The target, a Rieske domain-containing protein from Candidatus Marsarchaeota (possibly one domain of it): MCTFVRVCSIDELEVDSPFHFERDGRHYIIVRKPYGVFALDGICTHEYAELWRGFVTDDVVTCPLHLSQFNIRTGEVVTPPAEQPLRVYSVEIRGGEVWADLG

The starting binder, a 124-residue nanobody: QVQLVESGGGLVQAGGSLTLSCVASGRTIRDLTIGWFRQAPGKEREFVAAILVITGYTNYADSVKGRFTISRDDAKNTVYLQMNSLKPEETAVYYCAALPAAYISSDDEEYDYWGQGTQVTVSS

This is the structural model for those sequences.
């Protein structure tokens, strides 16, 4: 079942600045690149750090606590100590708004 | 639902130019990634160019960089492929395709909607 929710206007997203979105007690990041907009779990799978306080370089978001790195397209761990991937979520643009399938 | 109609194909001599059009209906192209693919007889379909319309970001296959240009006219809900310096090996059916996702892709399996194609023939 697809559960698309409105997250923000695309104009609120700065390239390479992880955008924090919270819904129903769950935390997400939205990452804008020139080539796309990506949505991922916002809590690092190692020690539960807040990824919106991290940084994005190339195709990778880096956790601010122990510098685990995750691929923003797939959520796969690129650099330990994290061992489990982030979940990734489908994103669509609808009339200039970012919508994500969080269900 | 998205419908796509290609036009502008035809016969051209090597070194010539053509402009292909892809007219979309059902959704605004600003909500879509639009890609161009081509398939020559007996060959696999291959990526040519794509645009993530909302950002204007474009991607080109290496074989066409510098010769092909993708552009759009939002008011006409149309994406164009300007093809310059055409080569005989670029003879193929050209397809436009749409992906209702917020990222650009060169992977034809990700595209949900396809036009019926337009024949481009480049003679020696």
């Amino acid at each position: 079942m697809c559960t698309f929710v409105r997250v923000c206007s695309i104009d609120e997203l700065e390239v390479d600045s992880p955008f924090h979105f919270e819904r129903d007690g769950r935390h997400y990041i939205i990452v804008r690149k020139p080539y796309g907009v990506f949505a991922l779990d916002g809590i690092c799978t190692h020690e539960y750090a807040e990824l919106w306080r991290g940084f994005v370089t190339d195709d990778v978001v880096t956790c601010p606590l122990h510098l685990s790195q995750f691929n923003i397209r797939t959520g796969e761990v690129v650099t330990p100590p994290a061992e489990q991937p982030l979940r990734v979520y489908s994103v669509e643009i609808r009339g200039g708004e970012v919508w994500a399938d969080l269900g | 639902q998205v419908q796509l109609v290609e036009s502008g194909g035809g016969l051209v001599q090597a070194g010539g130019s053509l402009t292909l059009s892809c007219v979309a209906s059902g959704r605004t192209i600003r909500d879509l990634t639009i890609g161009w693919f081509r398939q020559a007889p007996g060959k696999e379909r291959e990526f040519v160019a794509a645009i993530l319309v909302i950002t204007g970001y474009t991607n080109y296959a290496d074989s066409v960089k510098g010769r092909f240009t993708i552009s759009r006219d939002d008011a006409k809900n149309t994406v164009y492929l300007q093809m310059n310096s055409l080569k005989p090996e670029e003879t193929a059916v050209y397809y436009c395709a749409a992906l209702p996702a917020a990222y650009i892709s060169s992977d034809d399996e990700e595209y949900d909607y396809w036009g019926q194609g337009t024949q481009v023939t480049v003679s020696s």

The site consists of target strand residues Arg32, Gly36 to Phe38 and Val91 to Arg94, loop residues Pro34, Tyr35, Gly95 and Gly96, and helical Ile10. Numbering is sequential along each chain, with no antibody scheme. Every gain, loss or unchanged result here is estimated by computation, as is every structure; nothing is measured.

In the binder's CDR1, Asp31 rests against target Ile93 and Arg94 and hydrogen-bonds to the Gly95 backbone. CDR2 meets target Ile10, Pro34, Tyr35 and Ile93. In CDR3, Ala102 makes backbone hydrogen bonds with target Val37 and Val91, Tyr103 lies against target Phe38, and Ile104 pairs its backbone with that of target Tyr35.

The first design changes aspartate 31 to asparagine and alanine 102 to methionine, and the pair is predicted to be very harmful. No reliable binding arrangement emerges. The original alanine sits against target Val91, Glu92 and Ile93, where methionine may lack room, though either swap could be responsible.

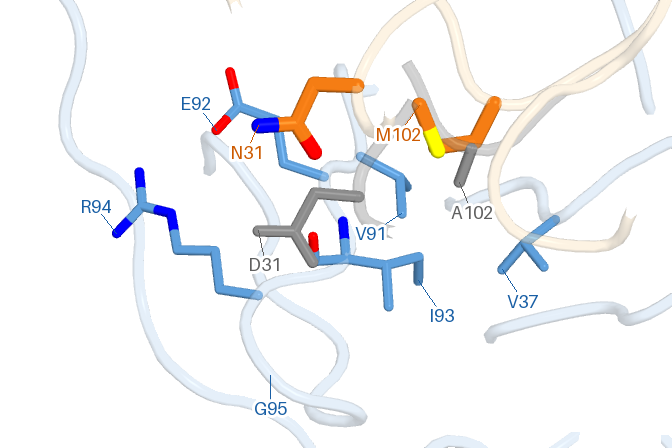
Alanine 102 to methionine and aspartate 31 to asparagine near target Val37 and Val91 to Gly95, with old side chains gray, new ones orange and target residues blue. Each close-up shows one of several predicted models, with close polar atoms joined by dashes; the description keeps to bonds found in a majority of the models.

Changing arginine 27 to phenylalanine, alanine 102 to leucine and isoleucine 104 to leucine is predicted to do severe harm. The binder cannot be placed with confidence. Arg27 only grazes the target to begin with, so suspicion falls on the CDR3 swaps, where altered side-chain shapes could disturb the backbone hydrogen bonds.

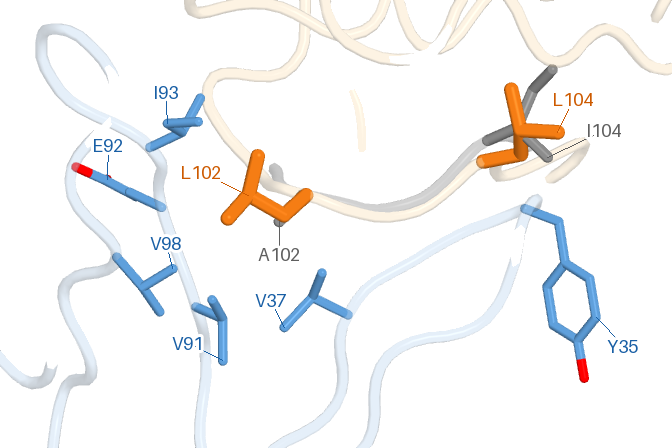
Alanine 102 to leucine and isoleucine 104 to leucine, with target Tyr35, Val37 and Val91 to Ile93.

Tyrosine 57 to arginine, made alone, is predicted to be strongly harmful. Both side chains lie against target Pro34 and Tyr35, so the contact partners do not explain the drop. Aromatic rings stack well on proline and tyrosine, and a flexible, charged chain is plausibly a poor substitute.

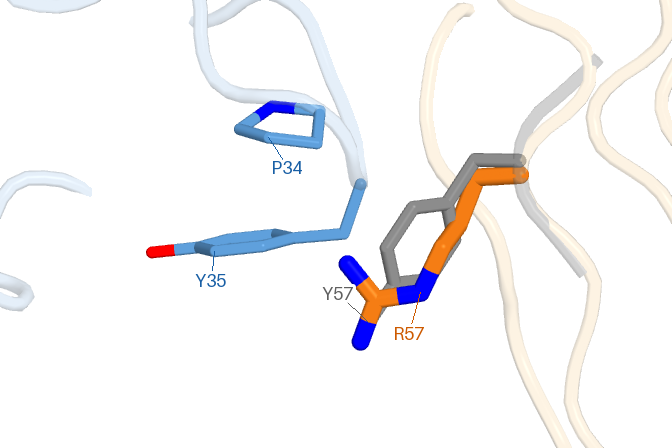
Tyrosine 57 to arginine beside target Pro34 and Tyr35.

The next design combines aspartate 31 to methionine, tyrosine 57 to leucine and tyrosine 103 to tryptophan, a set predicted to be very harmful. It yields no trustworthy complex. The swaps remove a carboxylate beside target Arg94, remove a ring beside target Pro34 and enlarge the ring on target Phe38, and their effects cannot be separated.

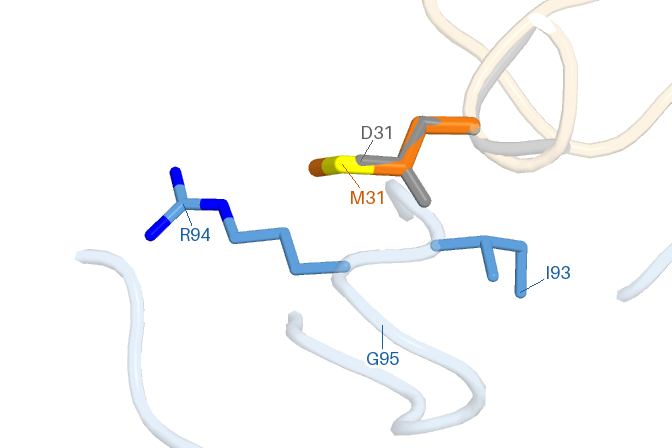
Aspartate 31 to methionine, laid onto the earlier design's pose, with target Ile93, Arg94 and Gly95.

Aspartate 31 to serine, alanine 102 to leucine and isoleucine 104 to valine are together predicted to be highly harmful. Again the binder's position is uncertain. Each design that enlarges Ala102 has fared this way, which suggests a tight fit against the target strands, although other swaps are always present.

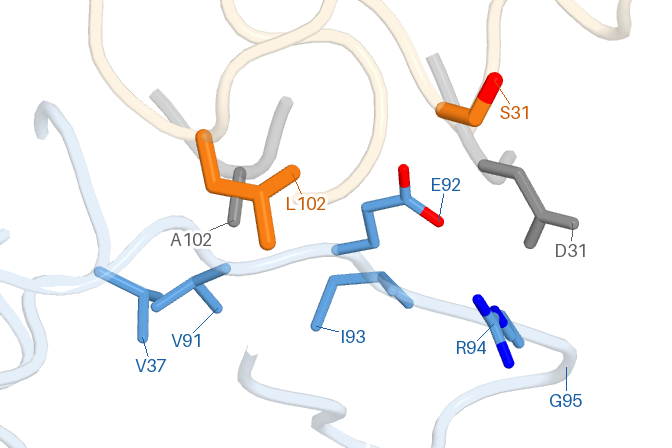
Alanine 102 to leucine and aspartate 31 to serine, with target Val37 and Val91 to Gly95.

Threonine 55 to serine is predicted to be harmless, with essentially no change, and the start remains the best design so far. Serine keeps the hydrogen bond to the target's Pro34 backbone, and binder Ala102 picks up contact with target Val37. The threonine methyl group appears to contribute little.

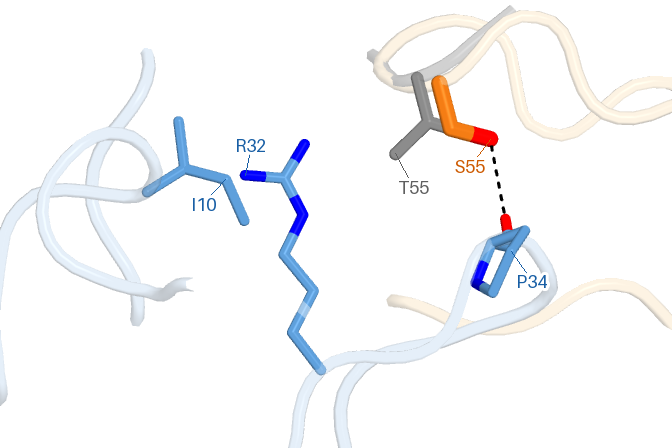
Threonine 55 to serine among target Ile10, Arg32 and Pro34.

Arginine 30 to serine, in CDR1, is predicted to be helpful and is carried forward as the best design so far. Either residue only brushes target Ile93. Binder Ala102 gains contact with target Val37, but it also does so in the preceding design without benefit. The contacts leave the gain unexplained; a small, uncharged residue may simply suit this loop better.

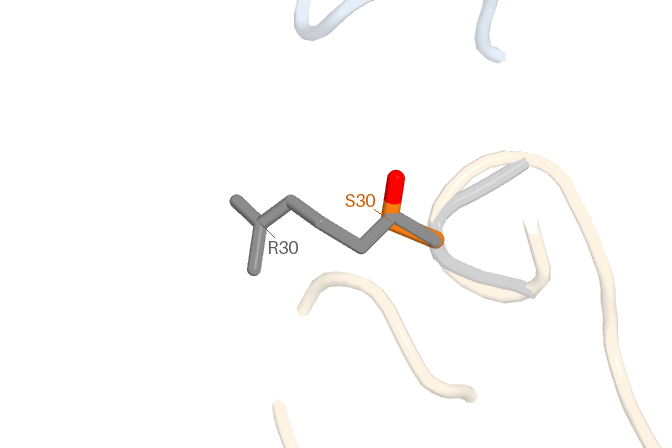
Arginine 30 to serine, with no target residue close enough to draw.

On that background, serine 30 to asparagine, leucine 52 to tryptophan and isoleucine 104 to threonine are predicted to be very harmful. Leu52 touches just Tyr35 on the target, whereas tryptophan spreads over Ile10 and Pro34 to Val37. Thr104 keeps the backbone bond to target Tyr35 but loses isoleucine's packing there. The binder's Thr55 hydrogen bond and the contact of Ala102 with target Val37 also disappear. The bulky ring may displace its neighbors, so touching more of the target need not mean fitting it better.

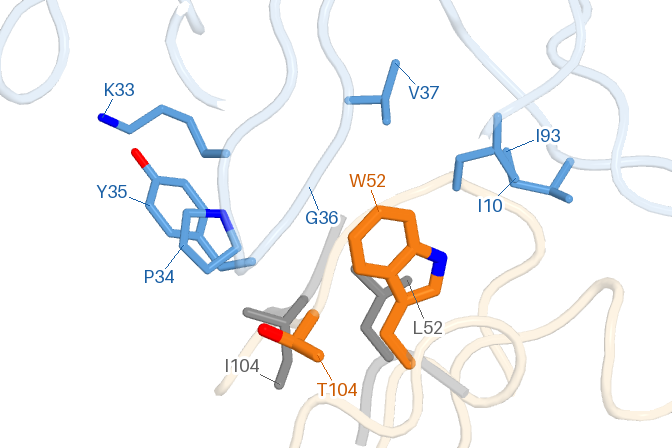
Leucine 52 to tryptophan and isoleucine 104 to threonine, with target Ile10, Lys33 to Val37 and Ile93.

Threonine 55 to valine, proline 100 to arginine and aspartate 108 to glutamate are predicted to be helpful, and all three join Ser30 in the best design so far. Where proline hardly reaches target Glu92, arginine lies against it and forms a salt bridge, though it also approaches the like charge of target Arg94. Val55 gives up the hydrogen bond to target Pro34, Ala102 loses contact with target Val37, and position 108 has no lasting contact before or after. The salt bridge is the likeliest source of the gain, but no design isolates it.

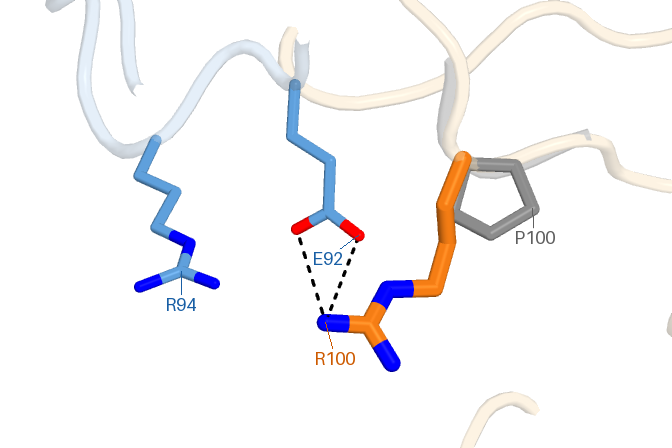
Proline 100 to arginine beside target Glu92 and Arg94.

A single swap of isoleucine 54 to arginine is predicted to be severely harmful, leaving no dependable bound arrangement. Isoleucine spans target Ile10 and Ile93, a nonpolar patch. Arginine would bring a charge that is costly to bury there, along with extra length, which probably accounts for the loss.

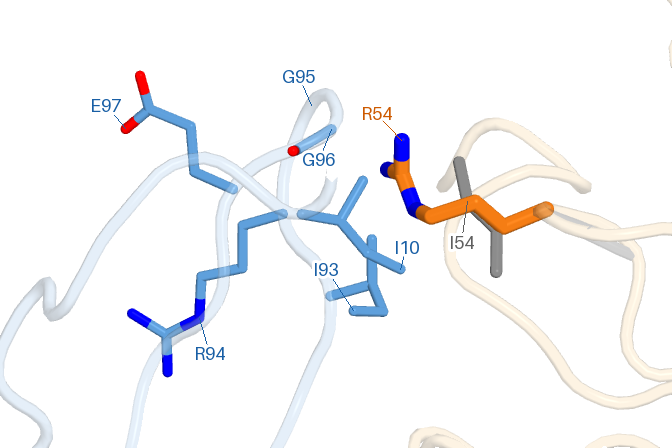
Isoleucine 54 to arginine, laid onto the earlier design's pose, with target Ile10 and Ile93 to Glu97.

Alanine 101 to methionine with tyrosine 103 to histidine is predicted to be harmless but no improvement, so neither is kept. Alanine skims target Val91, while methionine settles against target Ser90. Histidine preserves the contact with target Phe38. A smaller ring seems acceptable at 103, unless the two swaps offset each other.

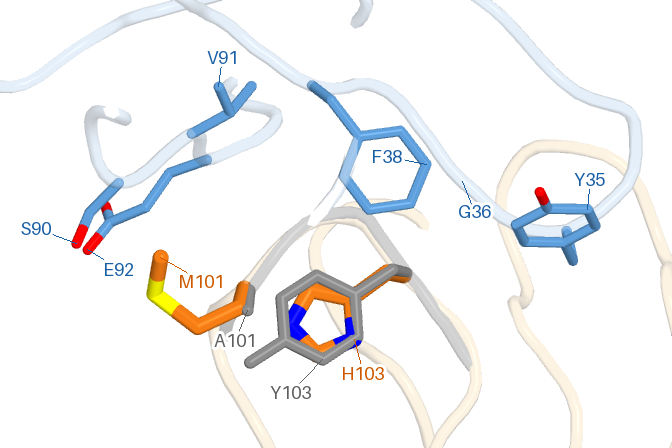
Tyrosine 103 to histidine and alanine 101 to methionine, with target Tyr35, Gly36, Phe38 and Ser90 to Glu92.

For aspartate 31 to tyrosine with arginine 100 to lysine, the predicted effect is very harmful. The binder has no credible placement. Lysine could in principle still pair with target Glu92, whereas tyrosine puts a large ring where a small acid meets target Arg94 and Gly95. That makes position 31 the stronger suspect, without clearing lysine.

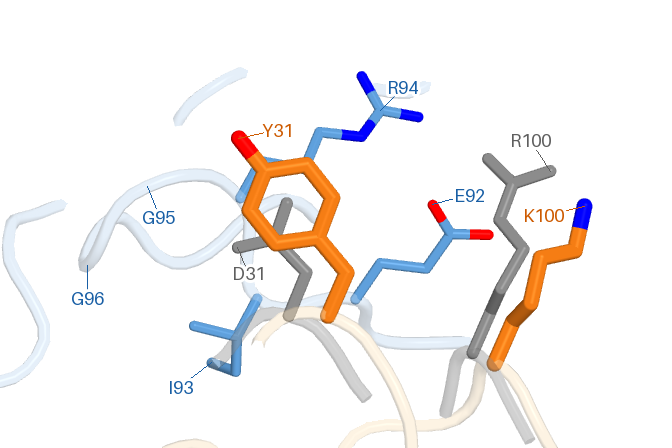
Aspartate 31 to tyrosine and arginine 100 to lysine, along target Glu92 to Gly96.

Tyrosine 57 to leucine, this time by itself, is predicted to be very harmful. With the ring gone from target Pro34 and Tyr35, the complex is no longer modelled reliably. Since arginine also does badly here, the position seems to need tyrosine's flat aromatic shape, which neither a charged chain nor a branched nonpolar one supplies.

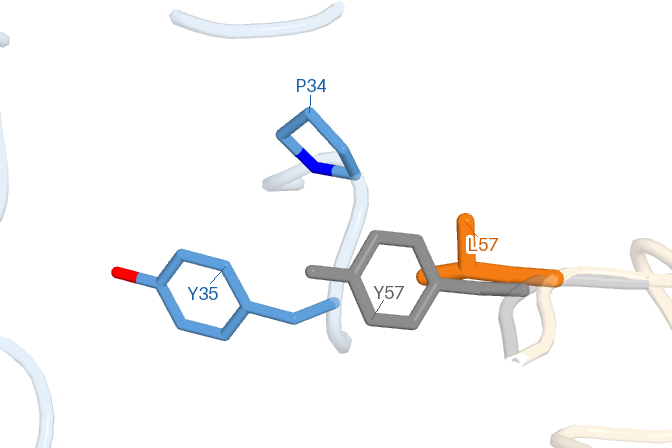
Tyrosine 57 to leucine beside target Pro34 and Tyr35.

Another design changes aspartate 31 to glutamate, leucine 52 to isoleucine and tyrosine 103 to glutamine, which is predicted to be strongly harmful. Glu31 and Ile52 keep their predecessors' contacts. Gln103 still meets target Phe38 and adds contact with Gly36 and a hydrogen bond to the Val37 backbone. Binder Ala102, however, trades its packing against target Val91 and Glu92 for Val37. A shift in CDR3 or the missing ring may outweigh the new bond.

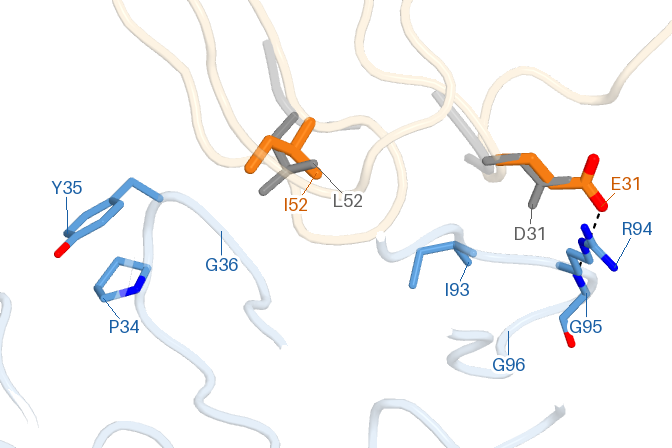
Aspartate 31 to glutamate and leucine 52 to isoleucine, with target Pro34 to Gly36 and Ile93 to Gly96.

Leucine 52 to serine with tyrosine 103 to isoleucine is predicted to do great harm. Serine loses touch with target Tyr35, while Ile103 rests on target Gly36 and Phe38. Binder Ile54 leaves target Ile10 and Ile93 for Gly36 and Val37, and binder Val53 moves onto Ile93. This suggests that Leu52 helps hold CDR2 in position, though the swap at 103 may share the blame.

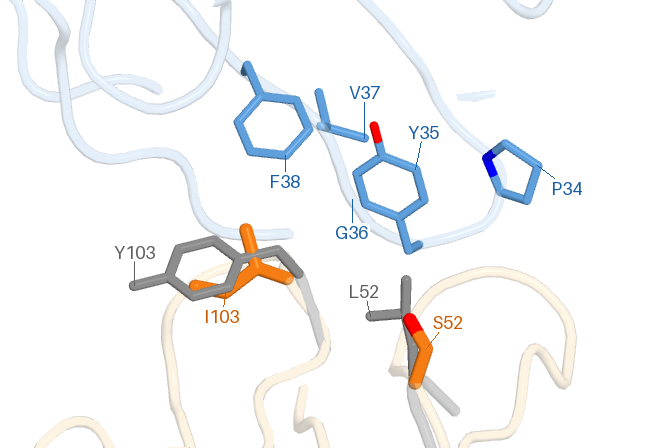
Tyrosine 103 to isoleucine and leucine 52 to serine, along target Pro34 to Phe38.

Threonine 28 to proline with leucine 99 to serine is predicted to be helpful, and both enter the best design so far. Neither position makes sustained contact with the target before or after. Binder Arg100, however, is no longer close to target Arg94 and retains its salt bridge. The swaps may act indirectly, stiffening CDR1 or adjusting CDR3 to ease that repulsion, but their shares are unknown.

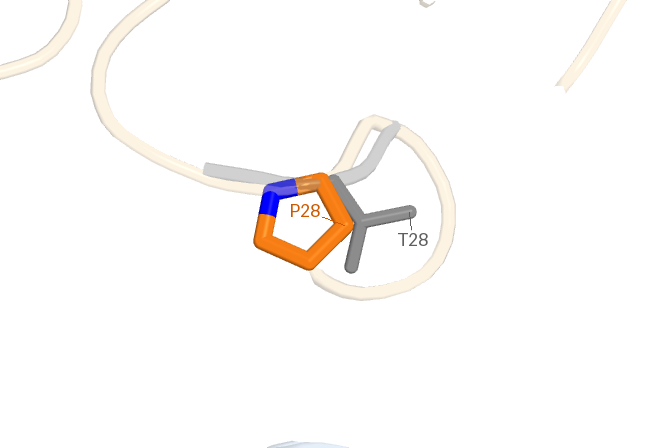
Threonine 28 to proline, with no target residue near enough to draw.

Changing aspartate 31 to glutamine and tyrosine 57 to leucine is predicted to be highly harmful. Gln31 still touches target Arg94 but loses Ile93 and the hydrogen bond to Gly95. Leu57 stays on target Pro34 and Tyr35, yet binder Leu52 and Ile104 lose their packing against Tyr35, as does Ala102 against target Glu92. Leucine at 57 is already damaging alone, so glutamine's own cost is unclear.

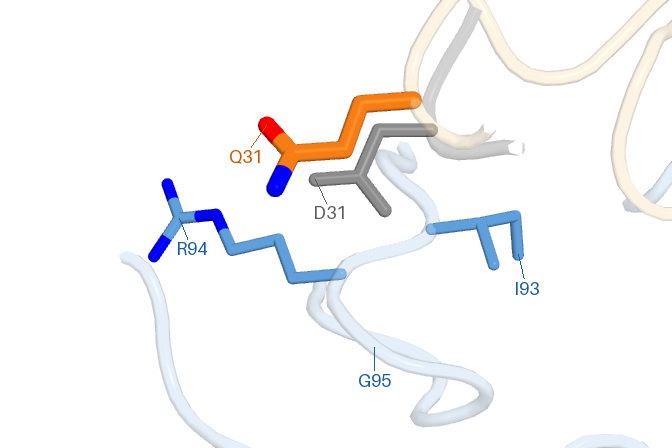
Aspartate 31 to glutamine beside target Ile93, Arg94 and Gly95.

The best design overall carries threonine 28 to proline, arginine 30 to serine, threonine 55 to valine, leucine 99 to serine, proline 100 to arginine and aspartate 108 to glutamate. It is predicted to be far better than the start, and its interface is modelled with confidence.

Its sequence: QVQLVESGGGLVQAGGSLTLSCVASGRPISDLTIGWFRQAPGKEREFVAAILVIVGYTNYADSVKGRFTISRDDAKNTVYLQMNSLKPEETAVYYCAASRAAYISSDEEEYDYWGQGTQVTVSS

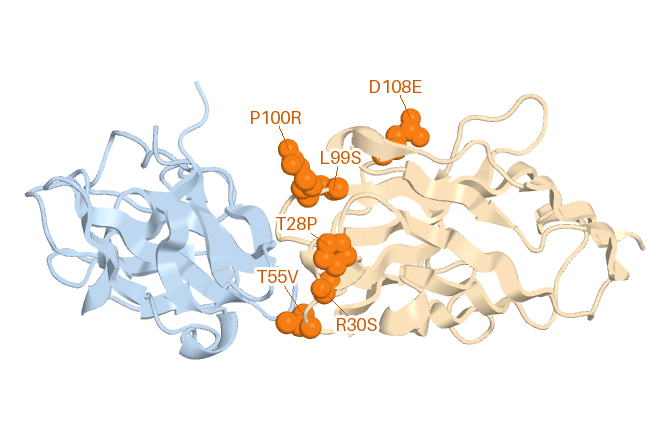
The whole final complex, with the target pale blue, the binder pale orange and side chains that differ from the start as orange spheres.

The predictions favor a binder that keeps the original core contacts. The clearest evidence, from single swaps, supports aromatic Tyr57 against target Pro34 and Tyr35, and nonpolar Ile54 across target Ile10 and Ile93. Combined swaps point, less firmly, to a small Ala102 where the backbone bonds to target Val37 and Val91, a short acidic Asp31 beside target Arg94 and Gly95, and the medium-sized aliphatic Leu52 and Ile104 on target Tyr35. At 103, a ring such as tyrosine or histidine appears to suit target Phe38.

The predicted gains come from around that core: serine at 30, a set of swaps that includes Arg100 opposite target Glu92, and the pairing of Pro28 with Ser99. The hydrogen bond from position 55 appears dispensable. Positive charge near target Arg94 deserves care, and binder Arg27 sits close to it in the final model. The predictions argue against arginine at 54 and against losing the ring at 57, and, more tentatively, against bulk at 102, replacing Asp31 or greatly changing the size of residue 52.